# Nanobody variants against a Triticinae IDN2 domain protein

The target is the Factor of DNA methylation 1-5/IDN2 domain-containing protein from Triticinae, possibly just one domain of it.

Target sequence: MQGLESLNQVLVTKSVRDNDKLQAARKELIDGLNVATNGRANIGLKRMGELDPKAVANACRPRLSQKKTLILCSKWETKIRNAGWHPFKVIMVDDQPMEIFLDDDDKLVELKQEHGDQMFALVKQALIERNKYNPSGGYPETLLWNFKHSREATMEEAVQFIVKKCCAKKRKH

Starting nanobody, numbered sequentially along the chain: QVQLQESGGGLVQPGGSLRLSCAASGTIVSYNPLGWYRQAPGKERELVASIDFYNRIIYAESVEGRFTISRDNVKNTLYLQMNSLKPEDTAMYYCRDFYSSSWGQGTQVTVSS

Co-folded model of the target and the binder:
Amino acid sequence: MQGLESLNQVLVTKSVRDNDKLQAARKELIDGLNVATNGRANIGLKRMGELDPKAVANACRPRLSQKKTLILCSKWETKIRNAGWHPFKVIMVDDQPMEIFLDDDDKLVELKQEHGDQMFALVKQALIERNKYNPSGGYPETLLWNFKHSREATMEEAVQFIVKKCCAKKRKH
Amino acid sequence: QVQLQESGGGLVQPGGSLRLSCAASGTIVSYNPLGWYRQAPGKERELVASIDFYNRIIYAESVEGRFTISRDNVKNTLYLQMNSLKPEDTAMYYCRDFYSSSWGQGTQVTVSS
Repeated sequence: MQGLESLNQVLVTKSVRDNDKLQAARKELIDGLNVATNGRANIGLKRMGELDPKAVANACRPRLSQKKTLILCSKWETKIRNAGWHPFKVIMVDDQPMEIFLDDDDKLVELKQEHGDQMFALVKQALIERNKYNPSGGYPETLLWNFKHSREATMEEAVQFIVKKCCAKKRKH
Repeated sequence: QVQLQESGGGLVQPGGSLRLSCAASGTIVSYNPLGWYRQAPGKERELVASIDFYNRIIYAESVEGRFTISRDNVKNTLYLQMNSLKPEDTAMYYCRDFYSSSWGQGTQVTVSS
């Protein structure tokens, strides 16, 4: 029993160290992508909790102008960044805590009523991102993002993207 | 009121694959925590897989590596991809919305050797 507990502690310590190294490598990839990215790509940077102006413009009927889109995005991003707005509750399912939305929240109800279901979904997604990555509020965390699949990119995807860009530049010469 | 409808069950040979779907309707929020359960004859209903609104996933040990839960929030649909099926996977499979505690009517999966 003591031997197994000691081995488990060593493995946990190694796991923490390996995760720290992976986070440092992820930071270097973010920095490299920021420099290397100059066009539309499947892999790129996304700020968590921000609204995509193109999606917002398309979600509203009639489709918003660029100026109106930016105003609407700024209005709702300010609300999303406010940690005092917490339209969630925790329920217990089979002794596991799970978070759900309070869909009767006054701001969420107003949002759906004024701007429809598509805008409602965009703001809910931004709130989930804020809660997951920036729970205290403030400036959004930036992640490597797979825009094709709408999820955080894996490190393998990011490395493959950078390698392909480097190989394509070499091939031109 | 949430209504859940499972589909995609059937008879399959060992080693085969099936994809279950659970279509949600009513005033459901696409980001509710959802799960798949199964019940074999004479056994208790057990959790197979669940997904929360952060997309964190839990699998039963008996299915880990073989089954994949996913969802499409646009279609308001939950999926269970079942690969490498075994006779012990034979059960009635149920979709559950954890917010409302609603269950679907179930879809039968039978894996015959």

Nothing here is measured; every structure and outcome is a computed prediction.

## 1. Tyr54Ile

Basically, Tyr54Ile pushes predicted binding sharply downward. In the starting design, the binder's CDR2 residue Tyr54 hydrogen-bonds to target Glu99 and Asn131 and rests against Ile128 and Lys132 on a target helix. Isoleucine is shorter and has no polar group, which probably explains why the variant cannot be placed reliably.

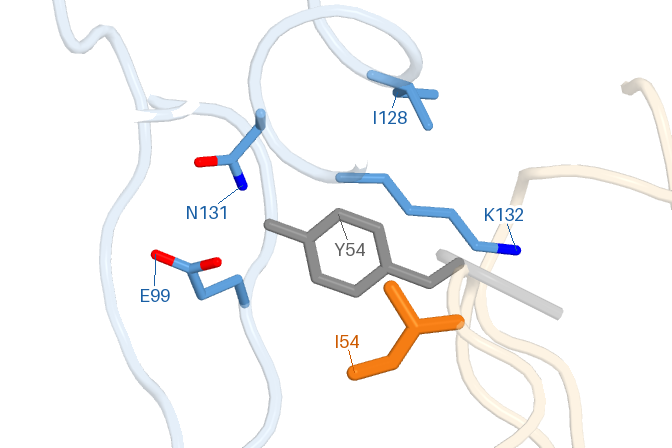
Tyr54Ile beside target Glu99, Ile128, Asn131 and Lys132, with the old side chain gray, the new one orange and target residues blue. Throughout, dashed lines are the polar contacts of just the one model drawn; the discussion ignores those that don't recur across predictions.

## 2. Tyr54Leu

With Tyr54Leu, this binder is predicted to grip the target far worse. Leucine branches farther from the backbone than isoleucine, yet its placement is also uncertain. A greasy side chain could suit target Ile128, but it offers no hydrogen bond to Glu99 or Asn131.

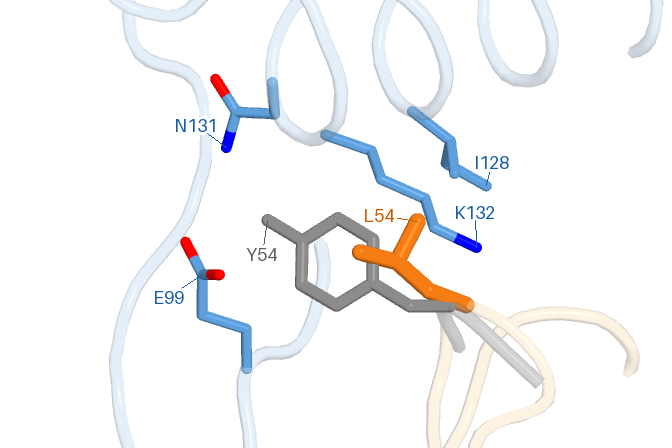
Tyr54Leu, laid onto the earlier pose, with target Glu99, Ile128, Asn131 and Lys132.

## 3. Val29Leu and Tyr54Lys

If I had to sum up the prediction for Val29Leu with Tyr54Lys in a word, it'd be worse. Binder Val29, in CDR1, has no consistent target contact to lose. That makes the missing tyrosine the likelier cause, though this pair cannot separate the changes and yields no dependable binding geometry.

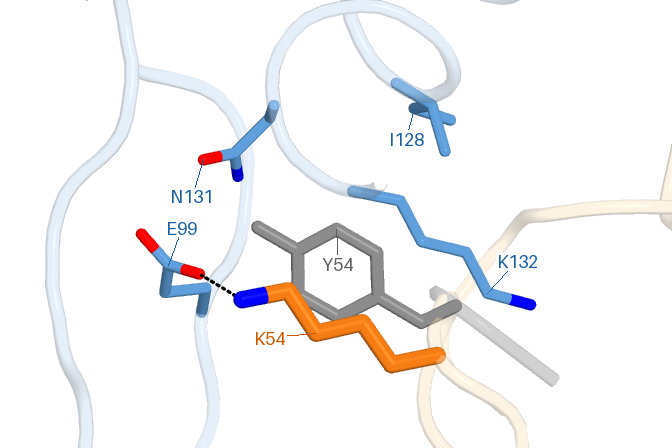
Tyr54Lys with target Glu99, Ile128, Asn131 and Lys132.

## 4. Tyr54Gln

Basically, Tyr54Gln sends predicted binding steeply downward. Glutamine can donate and accept hydrogen bonds, but no convincing complex emerges. Polarity alone seems insufficient, perhaps because a flexible chain lacks the broad face that tyrosine lays against the target helix.

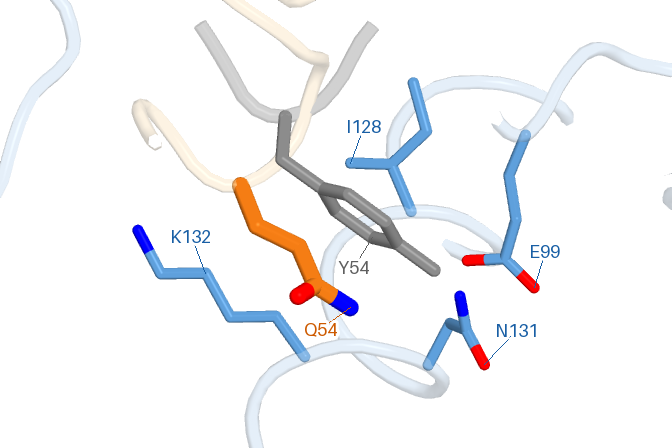
Tyr54Gln among target Glu99, Ile128, Asn131 and Lys132.

## 5. Tyr54Lys

With Tyr54Lys alone, the modelled grip is worse, so the loss in variant 3 does not require Val29Leu. Lysine could in principle pair with target Glu99, but it also brings positive charge near Lys132 and gives up the ring. The binder's position is too uncertain to say which matters.

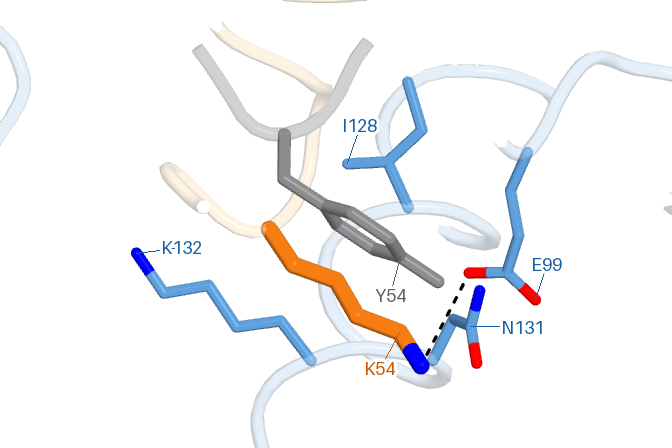
Tyr54Lys near target Glu99, Ile128, Asn131 and Lys132.

## 6. Tyr54Arg

Summed up, the prediction for Tyr54Arg is much worse. Arginine offers reach, a flat end group and hydrogen-bond donors, yet no reliable complex forms in the model. The site between target Glu99 and the helix appears to need tyrosine's particular shape and chemistry.

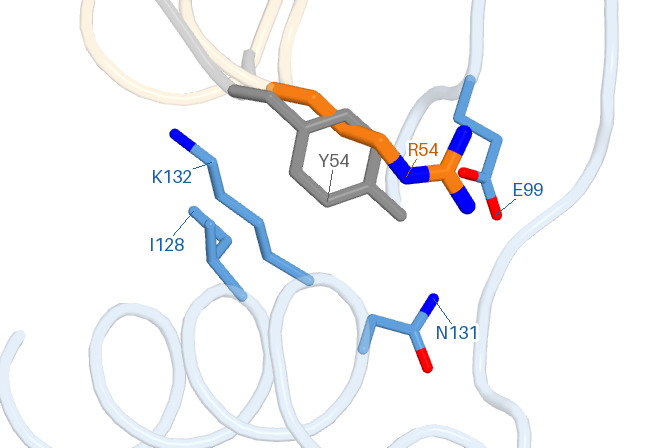
Tyr54Arg, overlaid on the earlier pose, with target Glu99, Ile128, Asn131 and Lys132.

## 7. Phe98Gly and Tyr99Arg

Basically, Phe98Gly with Tyr99Arg drives predicted binding far downward. In the current lead, still the starting design, these CDR3 residues cover nonpolar side chains on the target's strands: Phe98 meets Val93 and Met98, while Tyr99 meets Ile100. Glycine removes one side chain and arginine adds charge beside a greasy patch. Either could explain why the binder loses its defined placement.

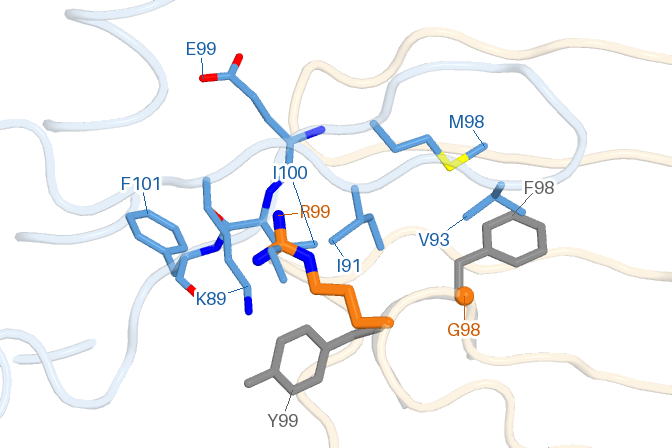
Phe98Gly and Tyr99Arg, laid onto the earlier pose, with target Lys89, Ile91, Val93, Met98, Glu99, Ile100 and Phe101.

## 8. Phe98Thr

With Phe98Thr, this binder is expected to hold the target less well, and its docking is uncertain. Small, partly polar threonine probably cannot cover target Val93 and Met98 as the ring does. This single change suggests that binder Phe98 matters in its own right.

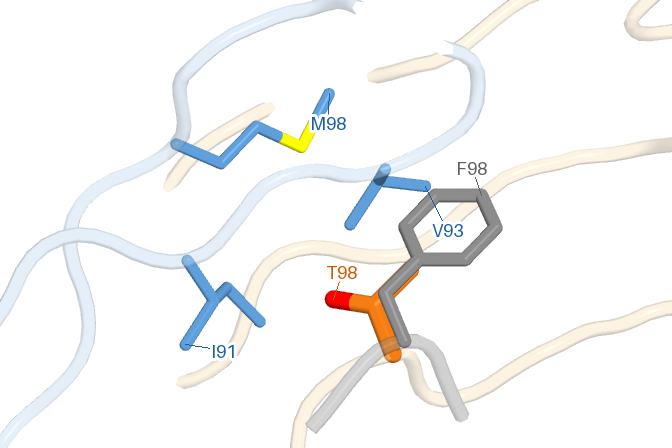
Phe98Thr with target Ile91, Val93 and Met98.

## 9. Tyr54Leu and Tyr99Val

In a word, the prediction for Tyr54Leu with Tyr99Val is worse. The binder gives up the tyrosine that bonds to target Glu99 and Asn131, along with the ring touching Ile100. The drop is smaller than for Tyr54Leu alone, but neither variant has a trustworthy geometry, so contacts cannot explain the difference.

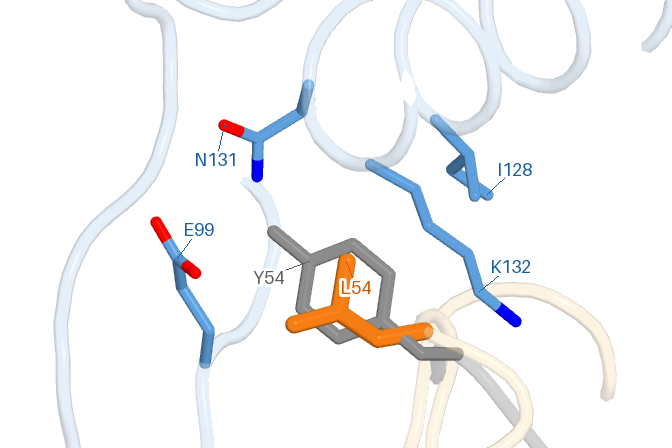
Tyr54Leu with target Glu99, Ile128, Asn131 and Lys132.

## 10. Pro33Leu

Basically, Pro33Leu pushes predicted binding upward, and this variant becomes the current lead. Binder Pro33, in CDR1, touches target Met98 and Ile100. Leucine keeps both and also reaches Ile91, plausibly filling this hydrophobic patch more completely.

The binder also shifts on the target. Its Leu47 now meets target Asp94, its Asp52 meets Met98, and its Ile58 meets Val93. Meanwhile, binder Tyr37 loses a hydrogen bond to Asp94, and binder Phe98 leaves Met98. The gain may come from this resettling as well as from leucine's own contacts.

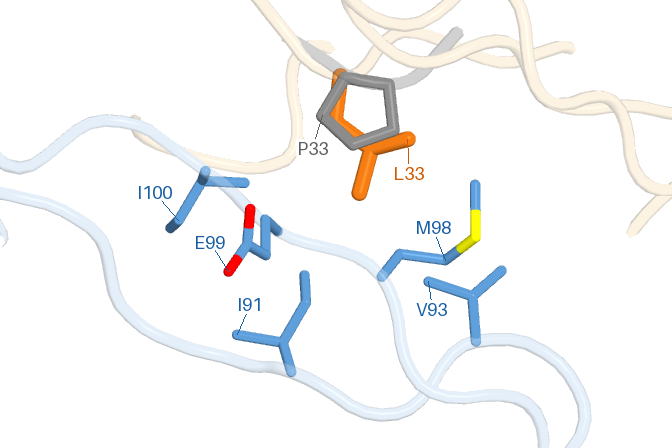
Pro33Leu with target Ile91, Val93, Met98, Glu99 and Ile100.

## 11. Tyr99Asn

With Tyr99Asn, this binder is predicted to grip the target better, and the change joins Leu33 in the current lead. In the shifted arrangement, binder Tyr99 touches target Ile100, Phe101 and Asp103, whereas asparagine touches only Ile100. Lost contacts do not explain a gain. Perhaps a compact polar residue sits more comfortably at this edge, near an acidic target loop.

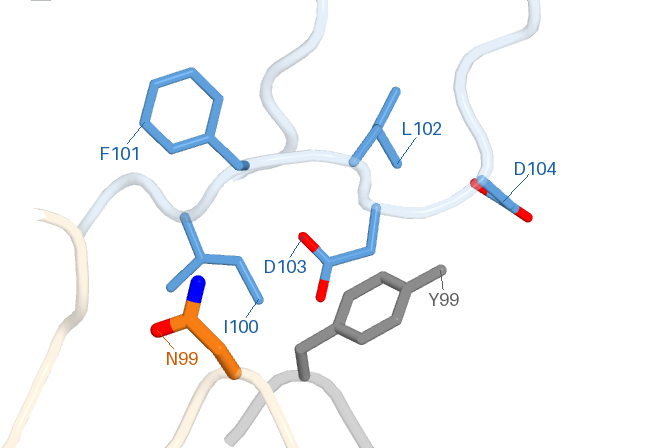
Tyr99Asn with target Ile100, Phe101, Leu102, Asp103 and Asp104.

## 12. Tyr31Arg

If I had to sum up Tyr31Arg, the prediction would be far worse. In the current lead, CDR1 residue Tyr31 lies along the target helix at Ala121, Gln125 and Ile128. With arginine, the model finds no dependable arrangement. A positive charge may be unwelcome on this partly nonpolar surface, with target Lys124 nearby.

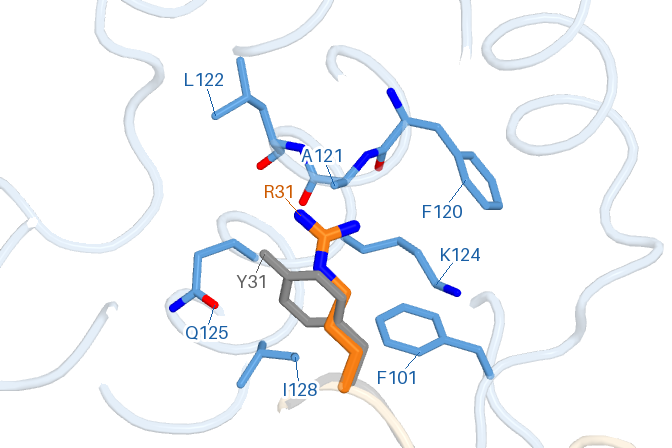
Tyr31Arg, laid onto the earlier pose, with target Phe101, Phe120, Ala121, Leu122, Lys124, Gln125 and Ile128.

## 13. Val29Leu

Basically, Val29Leu pushes predicted binding nowhere, and it is not kept. Neither valine nor leucine at this binder position stays in touch with the target, so the extra carbon has little to contribute. Belonging to a CDR does not guarantee a role at the interface.

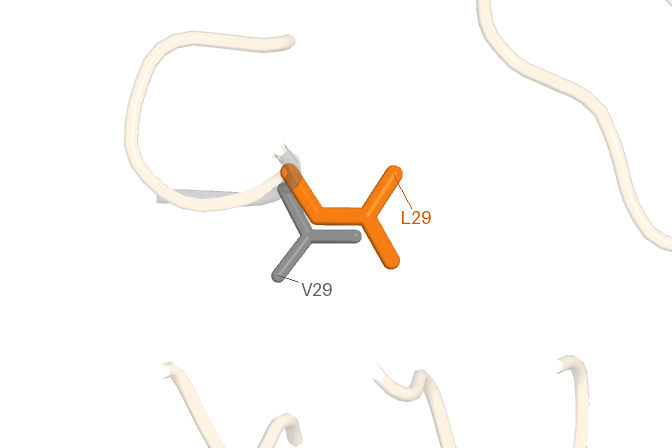
Val29Leu, with no target residue close enough to be drawn.

## 14. Phe53Ile and Arg56Ile

With Phe53Ile and Arg56Ile, the predicted grip is about the same, and the current lead stays. In CDR2, Phe53 spans target Phe88, Glu99, Ile100, Phe101 and Ile128, while isoleucine retains only Phe88 and Ile128. Binder Arg56 hydrogen-bonds to the backbone of target Pro97, while Ile56 makes no lasting contact.

Binder Leu47, Asp52 and Tyr54 also lose touch with target Val93, Met98 and Lys132, respectively. These losses leave the neutral result unexplained, and one change could be masking the other.

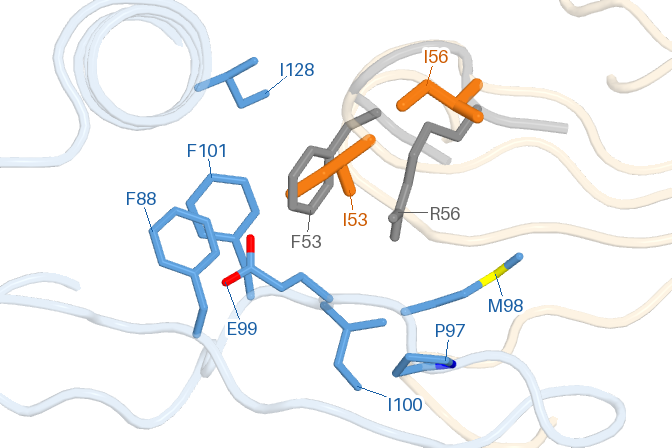
Phe53Ile and Arg56Ile with target Phe88, Pro97, Met98, Glu99, Ile100, Phe101 and Ile128.

## 15. Tyr54Phe

Put briefly, the prediction for Tyr54Phe is far worse. The change removes only a hydroxyl. The ring still touches target Asn131 and Lys132, but the hydrogen bonds to Glu99 and Asn131 disappear, as does the contact with Ile128. Binder Arg56 gains a salt bridge to Glu99 without making up the loss.

Since polar replacements also fare poorly, the likely requirement is ring and hydroxyl together: a rigid spacer holding a bonding group in place.

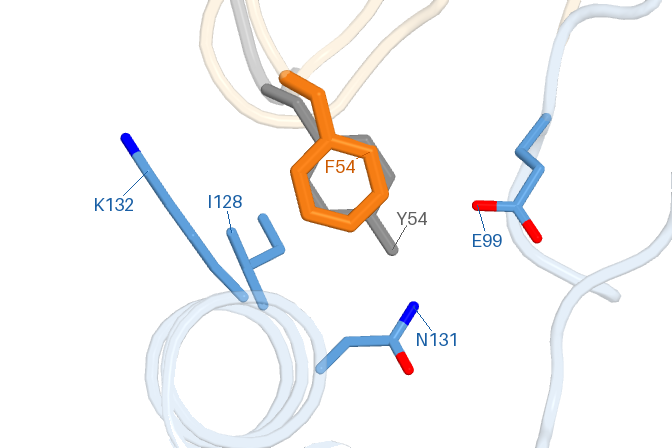
Tyr54Phe with target Glu99, Ile128, Asn131 and Lys132.

## 16. Tyr31Leu and Arg56Lys

Basically, Tyr31Leu with Arg56Lys moves predicted binding upward, and both changes enter the current lead. Binder Leu31 keeps tyrosine's contacts with target Ala121 and Gln125 and trades Ile128 for Lys124, whose carbon chain can suit a nonpolar neighbor. Binder Lys56 preserves the hydrogen bond to the Pro97 backbone and adds contact with target Met98. Both look chemically reasonable, but neither is tested alone, so the credit belongs to the pair.

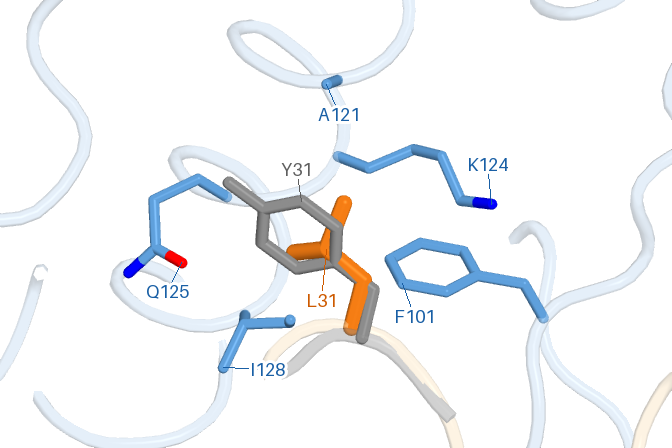
Tyr31Leu with target Phe101, Ala121, Lys124, Gln125 and Ile128.

## 17. Phe53Val

With Phe53Val, this binder is predicted to grip the target worse, so the phenylalanine stays. Valine touches only target Ile128, losing Phe88, Glu99, Ile100 and Phe101. It is probably too short to span the gap between helix and strands. The larger isoleucine in variant 14 still reaches Phe88, though its accompanying change limits the comparison.

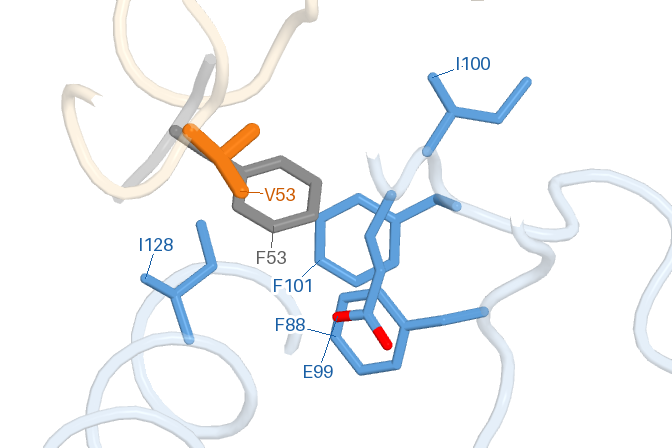
Phe53Val with target Phe88, Glu99, Ile100, Phe101 and Ile128.

## What this target wants from a binder

The best design is variant 16, which carries Tyr31Leu, Pro33Leu, Arg56Lys and Tyr99Asn. Its predicted binding is far better than the starting design's, and its interface is modelled with confidence.

Final sequence: QVQLQESGGGLVQPGGSLRLSCAASGTIVSLNLLGWYRQAPGKERELVASIDFYNKIIYAESVEGRFTISRDNVKNTLYLQMNSLKPEDTAMYYCRDFNSSSWGQGTQVTVSS

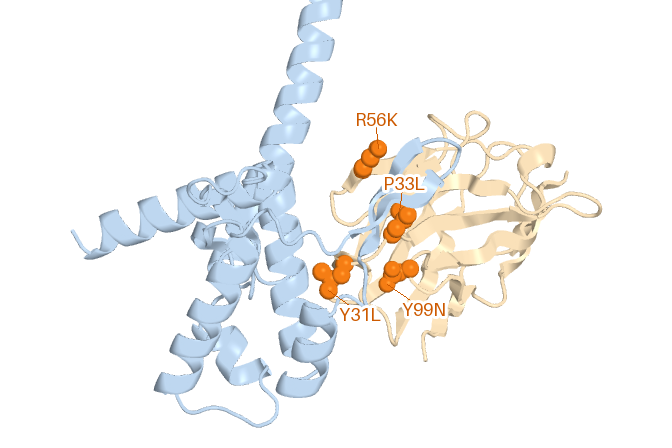
The whole final complex, with the target pale blue, the binder pale orange and side chains that differ from the start as orange spheres.

Above all, the predictions favor tyrosine at binder position 54, hydrogen-bonded to target Glu99 and Asn131. Beside it they favor a sizable hydrophobic residue at 53, with phenylalanine linking the strands to target Ile128. Over the nonpolar patch of target Ile91, Val93, Met98 and Ile100, they favor leucine at 33 and phenylalanine at 98, with compact asparagine at 99 on the edge.

Leucine at 31 against the helix and lysine at 56 against the Pro97 backbone are favored as a pair. Binder Leu47, Asp52 and Ile58 add contacts around target Val93 and Met98, and binder Asn73 and Val74 meet the target loop at His149, though none of these is varied.

The predictions argue against replacing Tyr54, shrinking position 53 to valine, putting a small residue at 98, or placing arginine at 31.